Biochemist: The target is bacterial translation initiation factor IF-3: MYPGRNFPPRRQNRRENVNESIRVREVRAVFPDGTTEVMPTAAALRKAQELGLDLVLIAPTAVPPVAKAVDFGHYQYDLKKKQHDARKKQHVVQVKELKFRPNTDDHDYDFKKKHAIRFLQEGNRVKAVVQFRGREIAHADLGKKLLMRFAADLTAYGTVEGMPRLEGRNAHVLISPVKTLIKSEKPEKPEKPEKSEKTEKQGPSTPPAPSAS

The starting design is a 63-residue minibinder: GPPDLPVELVQRKGEYLQLYFPELDRIAYGVLESENEAVVYIMDDNGITTEFRQRLTEEQLNQ

Modelled complex:
Amino acid sequence: MYPGRNFPPRRQNRRENVNESIRVREVRAVFPDGTTEVMPTAAALRKAQELGLDLVLIAPTAVPPVAKAVDFGHYQYDLKKKQHDARKKQHVVQVKELKFRPNTDDHDYDFKKKHAIRFLQEGNRVKAVVQFRGREIAHADLGKKLLMRFAADLTAYGTVEGMPRLEGRNAHVLISPVKTLIKSEKPEKPEKPEKSEKTEKQGPSTPPAPSAS
Amino acid sequence: GPPDLPVELVQRKGEYLQLYFPELDRIAYGVLESENEAVVYIMDDNGITTEFRQRLTEEQLNQ
């Protein structure tokens, strides 16, 4: 029978490279105290068991293969977190544009606000644009106030990343989603008791708040 | 108008302001109408945005 039919890939590494399932006879064993030693797999396994740990083959193609004594539950958690973080990085954040006129009525404004909330909840950025046509540039103050009111109305869902500038006949503000949408990704930690979050909102997580020295 | 509250500038571009009101623990947004006064929009606890005028010092505007 030719294997032209796609078999699903086996989950070969489920438990295959752990403890008694390790088939190689000799490994470079890495232990929590940082020591490494080339030894028979059986000896490495016994030593890991004496430490209350599991032996995991982390580099099966090395010569000799490398095995590490780890808490397997913690190892799987770290691996799952790395896969989750990689998927998060692959998610394409889009910029959703919403166009207003300086004299936008309340009904249309509320309609677009509801869309902005949904876009921010989906993890996208919102670009709110006020377009001025003809004599409407004389109403520039209405457009400026509309943008700042819109940003305020979205405070629970997003914060201004890029402050507006009048460019030609357009002014726009860029709003990024707040980390509340991301908070569900860290269910293990309750909210930290950080009251004055002077740092996390404005810049990247690296630069600190106004004491930027 | 309401009394001027303590306020910190978070970011500014021209006449556009992002502000923090520490007594309210709230981010607000504003537009300068003069050298030292802005129209400010802030959401209250009920999710309703209110508008008021806030006086700002040169020190606050140049943070």

Where do they meet?

Structural biologist: The binder's strands lie against a target helix that includes Lys144, Lys145 and Met148, and against the neighboring stretch from Thr159 to Arg165. Every residue I number above 63 is the target's; the rest are the binder's. All structures and binding outcomes here are computer predictions, not measurements. Each step mutates the best design so far, the parent.

Biochemist: What does Gln11 to Met do?

Structural biologist: It is computed to be unfavorable. Both side chains touch Met163, but methionine cannot make glutamine's hydrogen bond to the Val160 backbone. That loss may explain the result, though the binder also shifts.

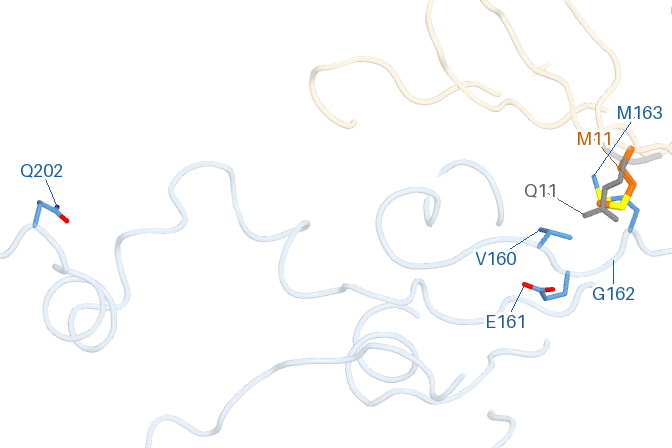
Gln11 to Met near Val160 and Met163, with the old side chain gray, the new one orange and target residues blue. Here and below, any dashes link polar atoms that lie close in one sampled model; the description keeps to bonds found in a majority of the models.

Biochemist: And Glu15 to Gln?

Structural biologist: That is computed to be neutral. This loop residue trades a salt bridge with Lys144 for a hydrogen bond, so an uncharged polar partner seems sufficient. The parent stays.

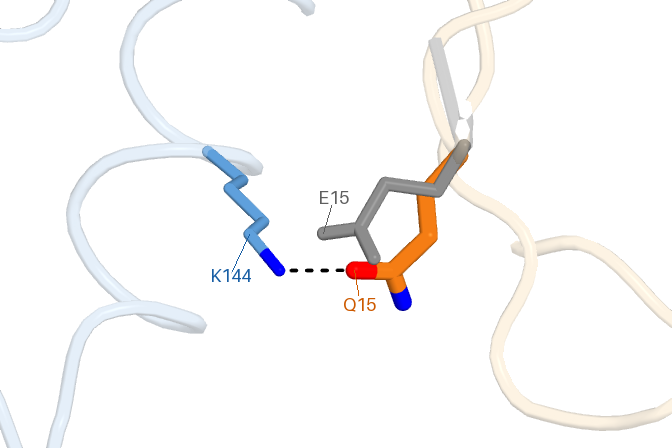
Glu15 to Gln beside target Lys144.

Biochemist: What about Glu15 to Trp?

Structural biologist: It is computed to be strongly unfavorable, and no reliable complex emerges. Since glutamine is tolerated, the bulky ring is a likelier cause than the lost charge.

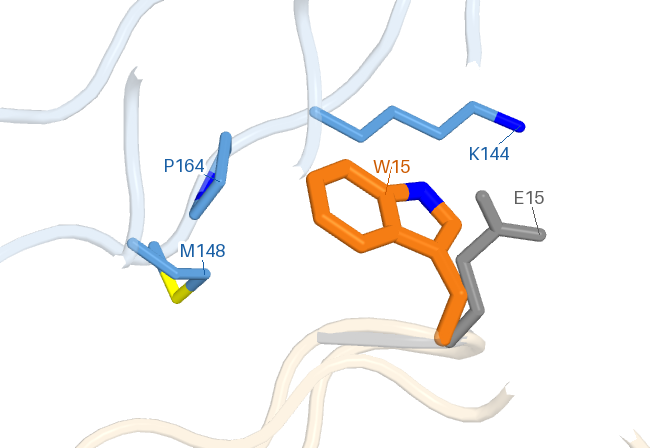
Glu15 to Trp, overlaid on the parent's pose near target Lys144, Met148 and Pro164.

Biochemist: Gln11 to Glu, Glu15 to Asp, Tyr41 to Leu and Thr49 to Pro together?

Structural biologist: The set is computed to be very unfavorable, leaving the binder's placement uncertain. In the parent, Tyr41 lies against Lys145, Met148 and Arg149, and Thr49 hydrogen-bonds to Asp153. Proline cannot make that bond and suits strands poorly, but no single mutation can be blamed.

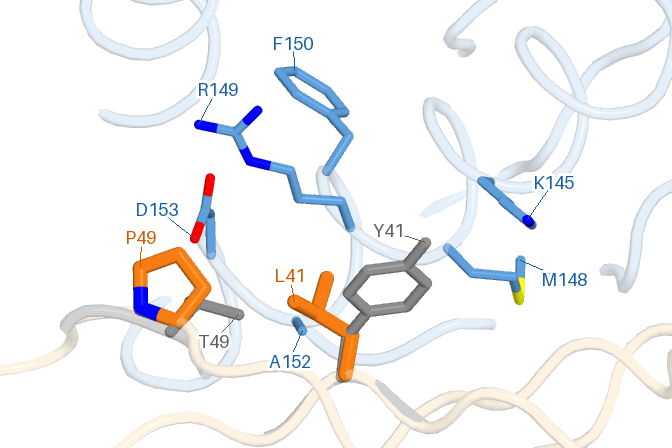
Tyr41 to Leu and Thr49 to Pro, overlaid on the parent's pose near target Met148, Arg149 and Asp153.

Biochemist: How about Lys13 to Glu, Tyr16 to Phe, Glu33 to Asp and Asp44 to Lys?

Structural biologist: This combination is computed to be favorable and becomes the parent. On the first strand, Glu13 forms a salt bridge with Arg165, where lysine puts two positive charges close together. Phe16 keeps tyrosine's contacts with Lys144, Met148 and Pro164. Asp33 hardly reaches Lys145, and residue 44 has no consistent partner either way. Elsewhere, Gln18 and Tyr29 lose hydrogen bonds to Thr159, and Tyr29 another to Val160. The charge reversal at 13 plausibly helps, but it isn't isolated.

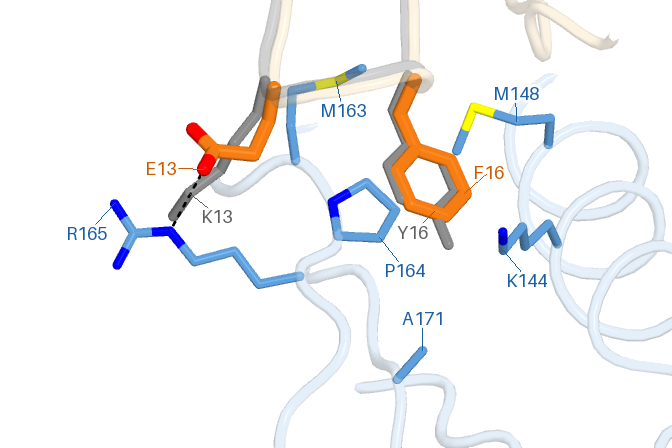
Tyr16 to Phe and Lys13 to Glu near target Lys144, Met148, Pro164 and Arg165.

Biochemist: What happens with Gln18 to Met?

Structural biologist: It is computed to be highly unfavorable. Gln18, on the second strand, rests against Met163, whereas the mutant has no dependable docking. The position may need a polar tip.

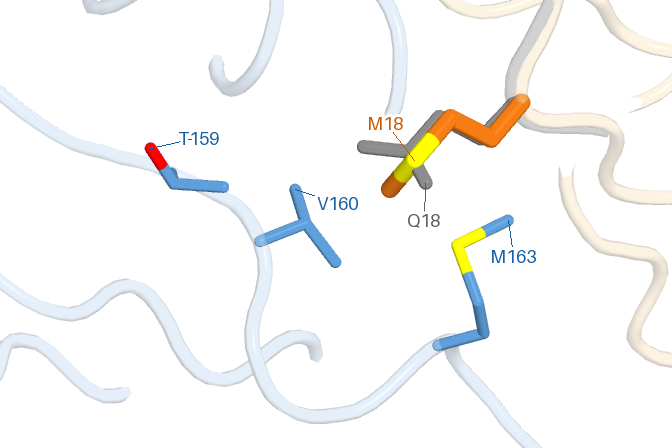
Gln18 to Met, overlaid on the parent's pose near target Thr159, Val160 and Met163.

Biochemist: And Gly30 to Trp, Val31 to Phe, Tyr41 to Trp and Ile42 to Asp?

Structural biologist: Together they are computed to be strongly unfavorable, with no convincing complex. Val31 and Tyr41 already fit against the helix around Lys145 and Met148, while Gly30 and Ile42 only graze it. Three larger side chains and a new charge may disrupt that fit or the binder's own sheet.

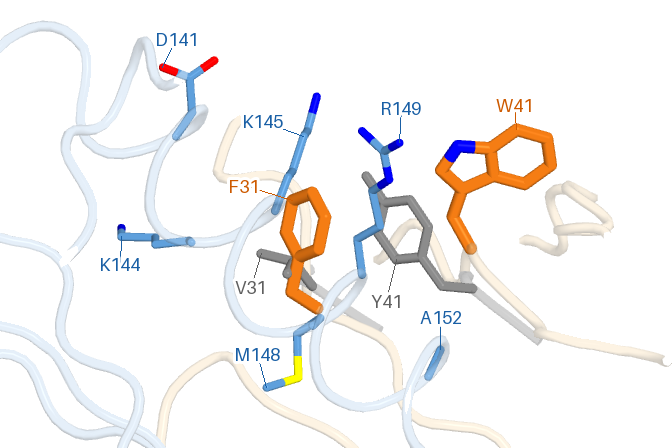
Tyr41 to Trp and Val31 to Phe, overlaid on the parent's pose near target Lys144, Lys145, Met148 and Arg149.

Biochemist: What of Asp33 back to Glu?

Structural biologist: The reversal is computed to be favorable and is carried forward. One more methylene apparently gives this third-strand residue the reach to lie against Lys145 and restore the salt bridge. The gain comes despite like charges drawing close elsewhere: Glu15 with Asp141, and Arg53 with Lys145.

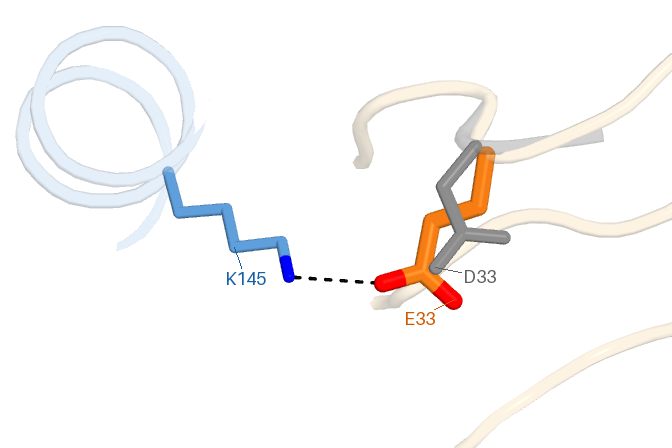
Asp33 to Glu beside target Lys145.

Biochemist: Gln18 to Lys?

Structural biologist: This step is computed to be favorable, so Lys18 joins the parent. It keeps the Met163 contact and adds hydrogen bonds to Thr159 and the Val160 backbone. Lysine offers both a hydrocarbon stem for packing and a donor at its tip, which probably sets it apart from methionine.

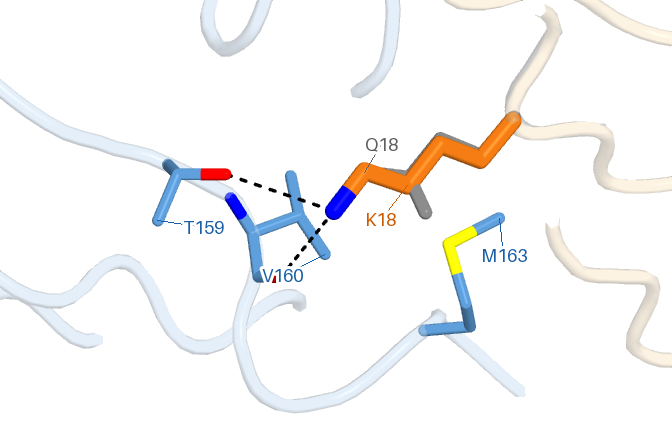
Gln18 to Lys with target Thr159, Val160 and Met163.

Biochemist: What about Glu13 to Leu, Phe16 to Arg, Leu17 to Lys and Lys18 to Arg?

Structural biologist: They are computed to be very unfavorable, and the binder cannot be placed reliably. Arg165 loses its acidic partner, and extra positive charge arrives near an already basic surface. Leu17 scarcely meets the target, so changing it might instead disturb the fold. These effects can't be separated.

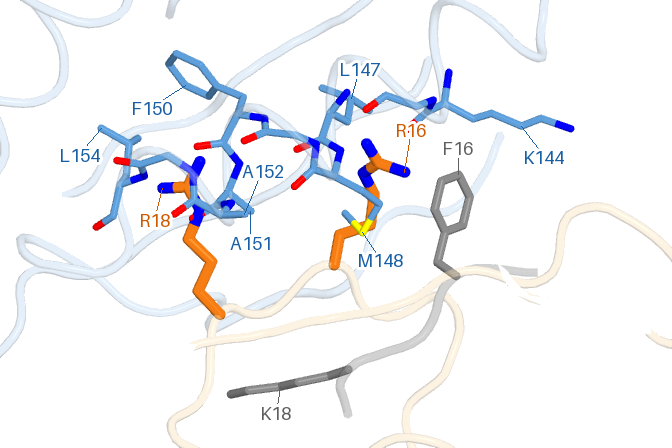
Phe16 to Arg and Lys18 to Arg, overlaid on the parent's pose near target Lys144, Met148 and Ala151.

Biochemist: And Glu15 to Asp alone?

Structural biologist: It is computed to make little difference, and the parent keeps Glu15. The shorter acid still pairs with Lys144, giving up some packing there but also avoiding Asp141.

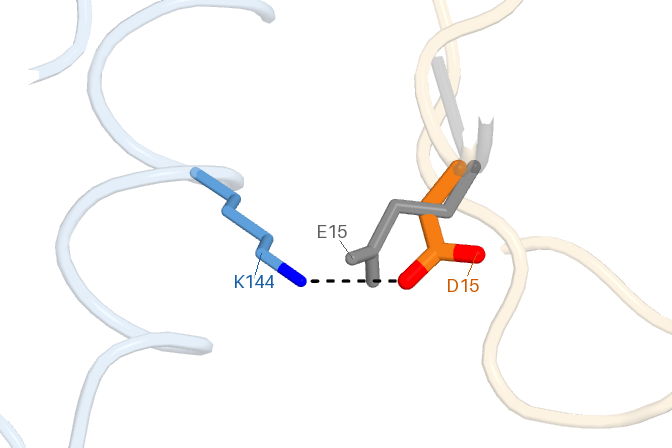
Glu15 to Asp beside target Lys144.

Biochemist: How does Phe16 back to Tyr fare?

Structural biologist: Adding that hydroxyl is computed to be strongly unfavorable. The ring still touches Lys144, Met148 and Pro164, while Glu13 gains contact with Met163 and Val39 with Lys145, so the contacts don't explain it. The starting design docks with tyrosine, but this parent clearly prefers phenylalanine.

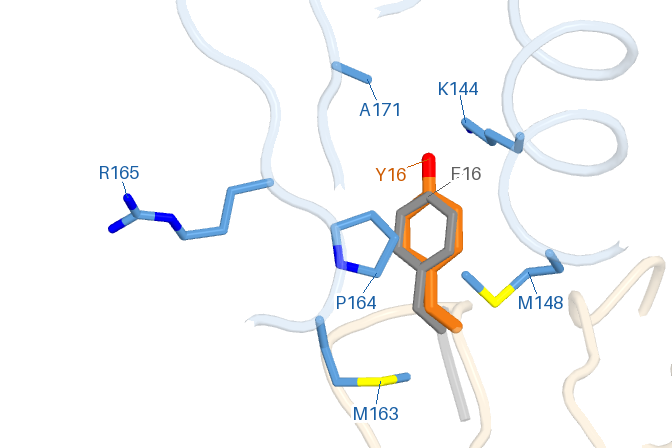
Phe16 to Tyr among target Lys144, Met148 and Pro164.

Biochemist: Tyr29 to Phe, Tyr41 to Val, Met43 to Glu and Thr49 to Arg?

Structural biologist: That group is computed to be highly unfavorable, with no trustworthy arrangement. In this parent, Tyr29 again hydrogen-bonds to the Val160 backbone, which phenylalanine's side chain cannot do. Valine would cover less helix than Tyr41, and Glu43 would put an acid where methionine touches Asp153, which is also Thr49's partner. Any of these could contribute.

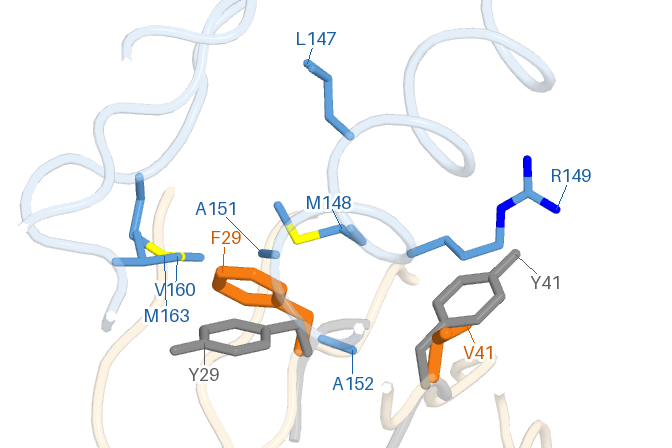
Tyr29 to Phe and Tyr41 to Val, overlaid on the parent's pose near target Met148, Arg149, Ala152 and Val160.

Biochemist: What does Tyr29 to Arg do?

Structural biologist: It is computed to be very unfavorable, and the docking becomes uncertain. From the third strand, tyrosine covers Met148, Ala151, Ala152 and Val160. Arginine can donate hydrogen bonds, but its charge probably suits that nonpolar patch poorly.

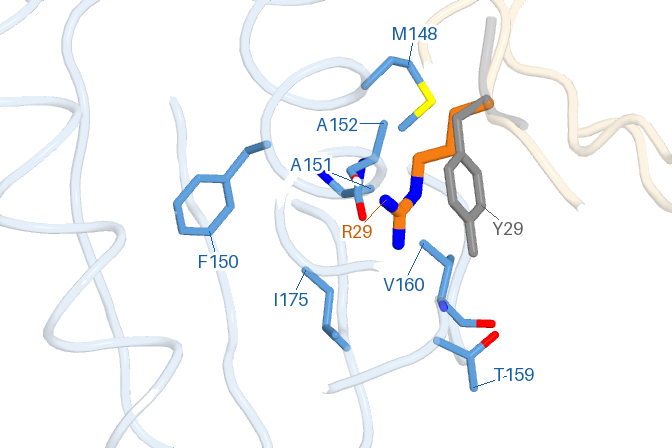
Tyr29 to Arg, overlaid on the parent's pose near target Met148, Ala151, Ala152 and Val160.

Biochemist: And Phe16 to Val?

Structural biologist: The mutation is computed to be strongly unfavorable, yielding no well-defined complex. Valine is hydrophobic too, but likely too short to span Lys144, Met148 and Pro164 as the ring does.

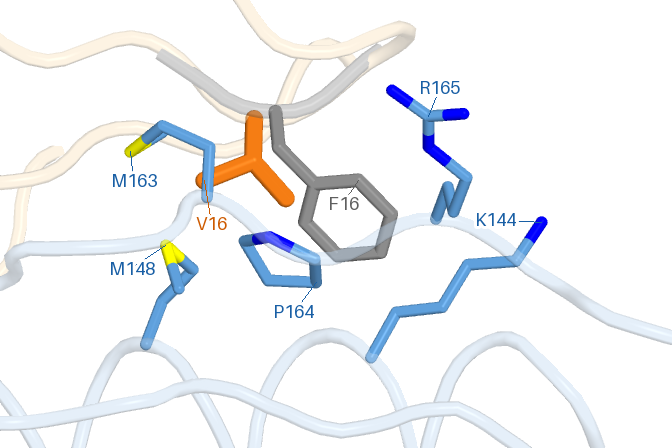
Phe16 to Val, overlaid on the parent's pose near target Lys144, Met148 and Pro164.

Biochemist: Tyr41 to Met?

Structural biologist: This one is computed to be unfavorable. From the fourth strand, methionine still meets Lys145, Met148 and Arg149. Val31 loses contact with Lys145, although Glu51 gains a salt bridge to it and Thr49 a backbone hydrogen bond to Arg149. Those mixed changes give no clear cause; perhaps a flat ring fits the helix better.

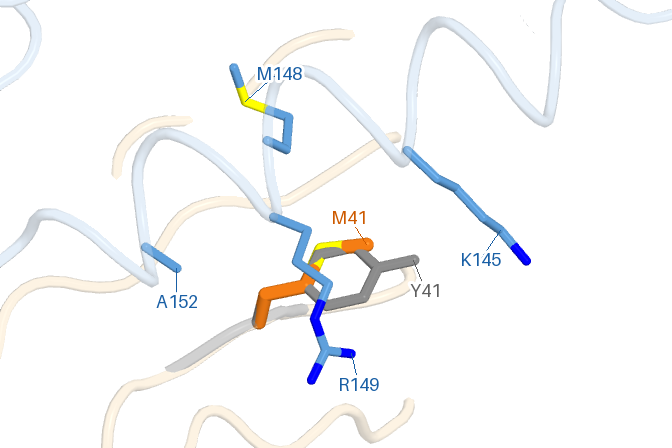
Tyr41 to Met near target Lys145, Met148 and Arg149, with the parent overlaid on the new pose.

Biochemist: What about Phe16 to Trp?

Structural biologist: It is computed to be roughly neutral, so Phe16 stays. Tryptophan keeps the same partners, reaches Arg165, Leu166 and Ala171, and hydrogen-bonds to the Lys144 backbone. The binder shifts, however, which may offset the added contacts.

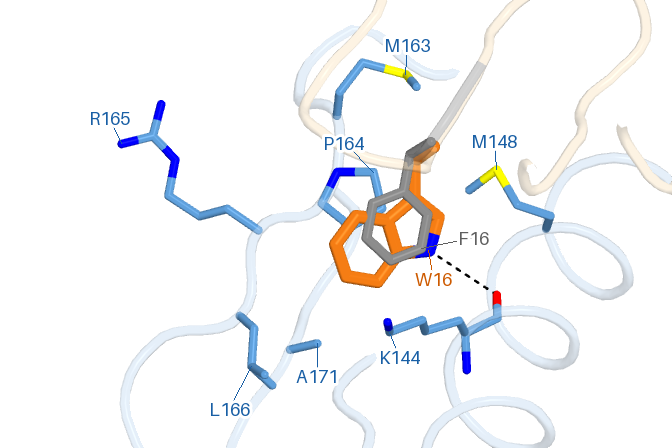
Phe16 to Trp among target Lys144, Met148, Pro164, Arg165, Leu166 and Ala171.

Biochemist: Which design comes out best overall?

Structural biologist: The one carrying Lys13 to Glu, Tyr16 to Phe, Gln18 to Lys and Asp44 to Lys, with Glu33 restored. It is computed to be far more favorable than the start, with a confidently predicted interface: GPPDLPVELVQREGEFLKLYFPELDRIAYGVLESENEAVVYIMKDNGITTEFRQRLTEEQLNQ

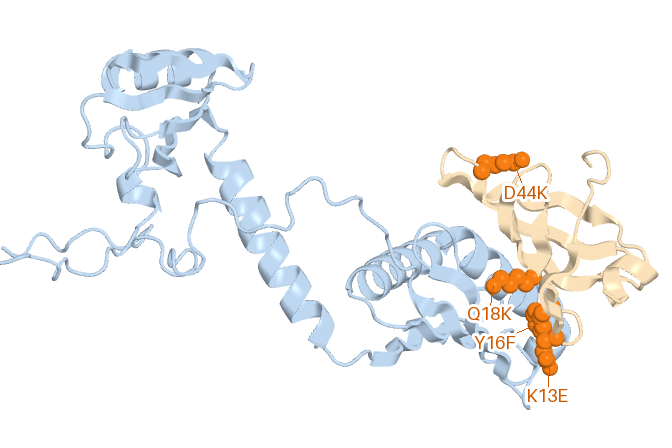
The final complex, with the target pale blue, the binder pale orange and side chains that differ from the start as orange spheres.

Biochemist: So what does this target want from a binder?

Structural biologist: The predictions favor a largely aromatic surface around target Met148: Phe or Trp at 16 and tyrosines at 29 and 41, with Val31 alongside. Around it, they favor Lys18 donating hydrogen bonds to Thr159 and Val160, and acids long enough to reach the basic residues: Glu33 for Lys145 and, less certainly, Glu13 for Arg165. Position 15 accepts Glu, Asp or Gln opposite Lys144, and Gln is preferred over Met at 11.

They disfavor methionine at 18 or 41, tryptophan at 15, arginine at 29, and valine or tyrosine at 16. Extra contacts alone do not ensure better predicted binding.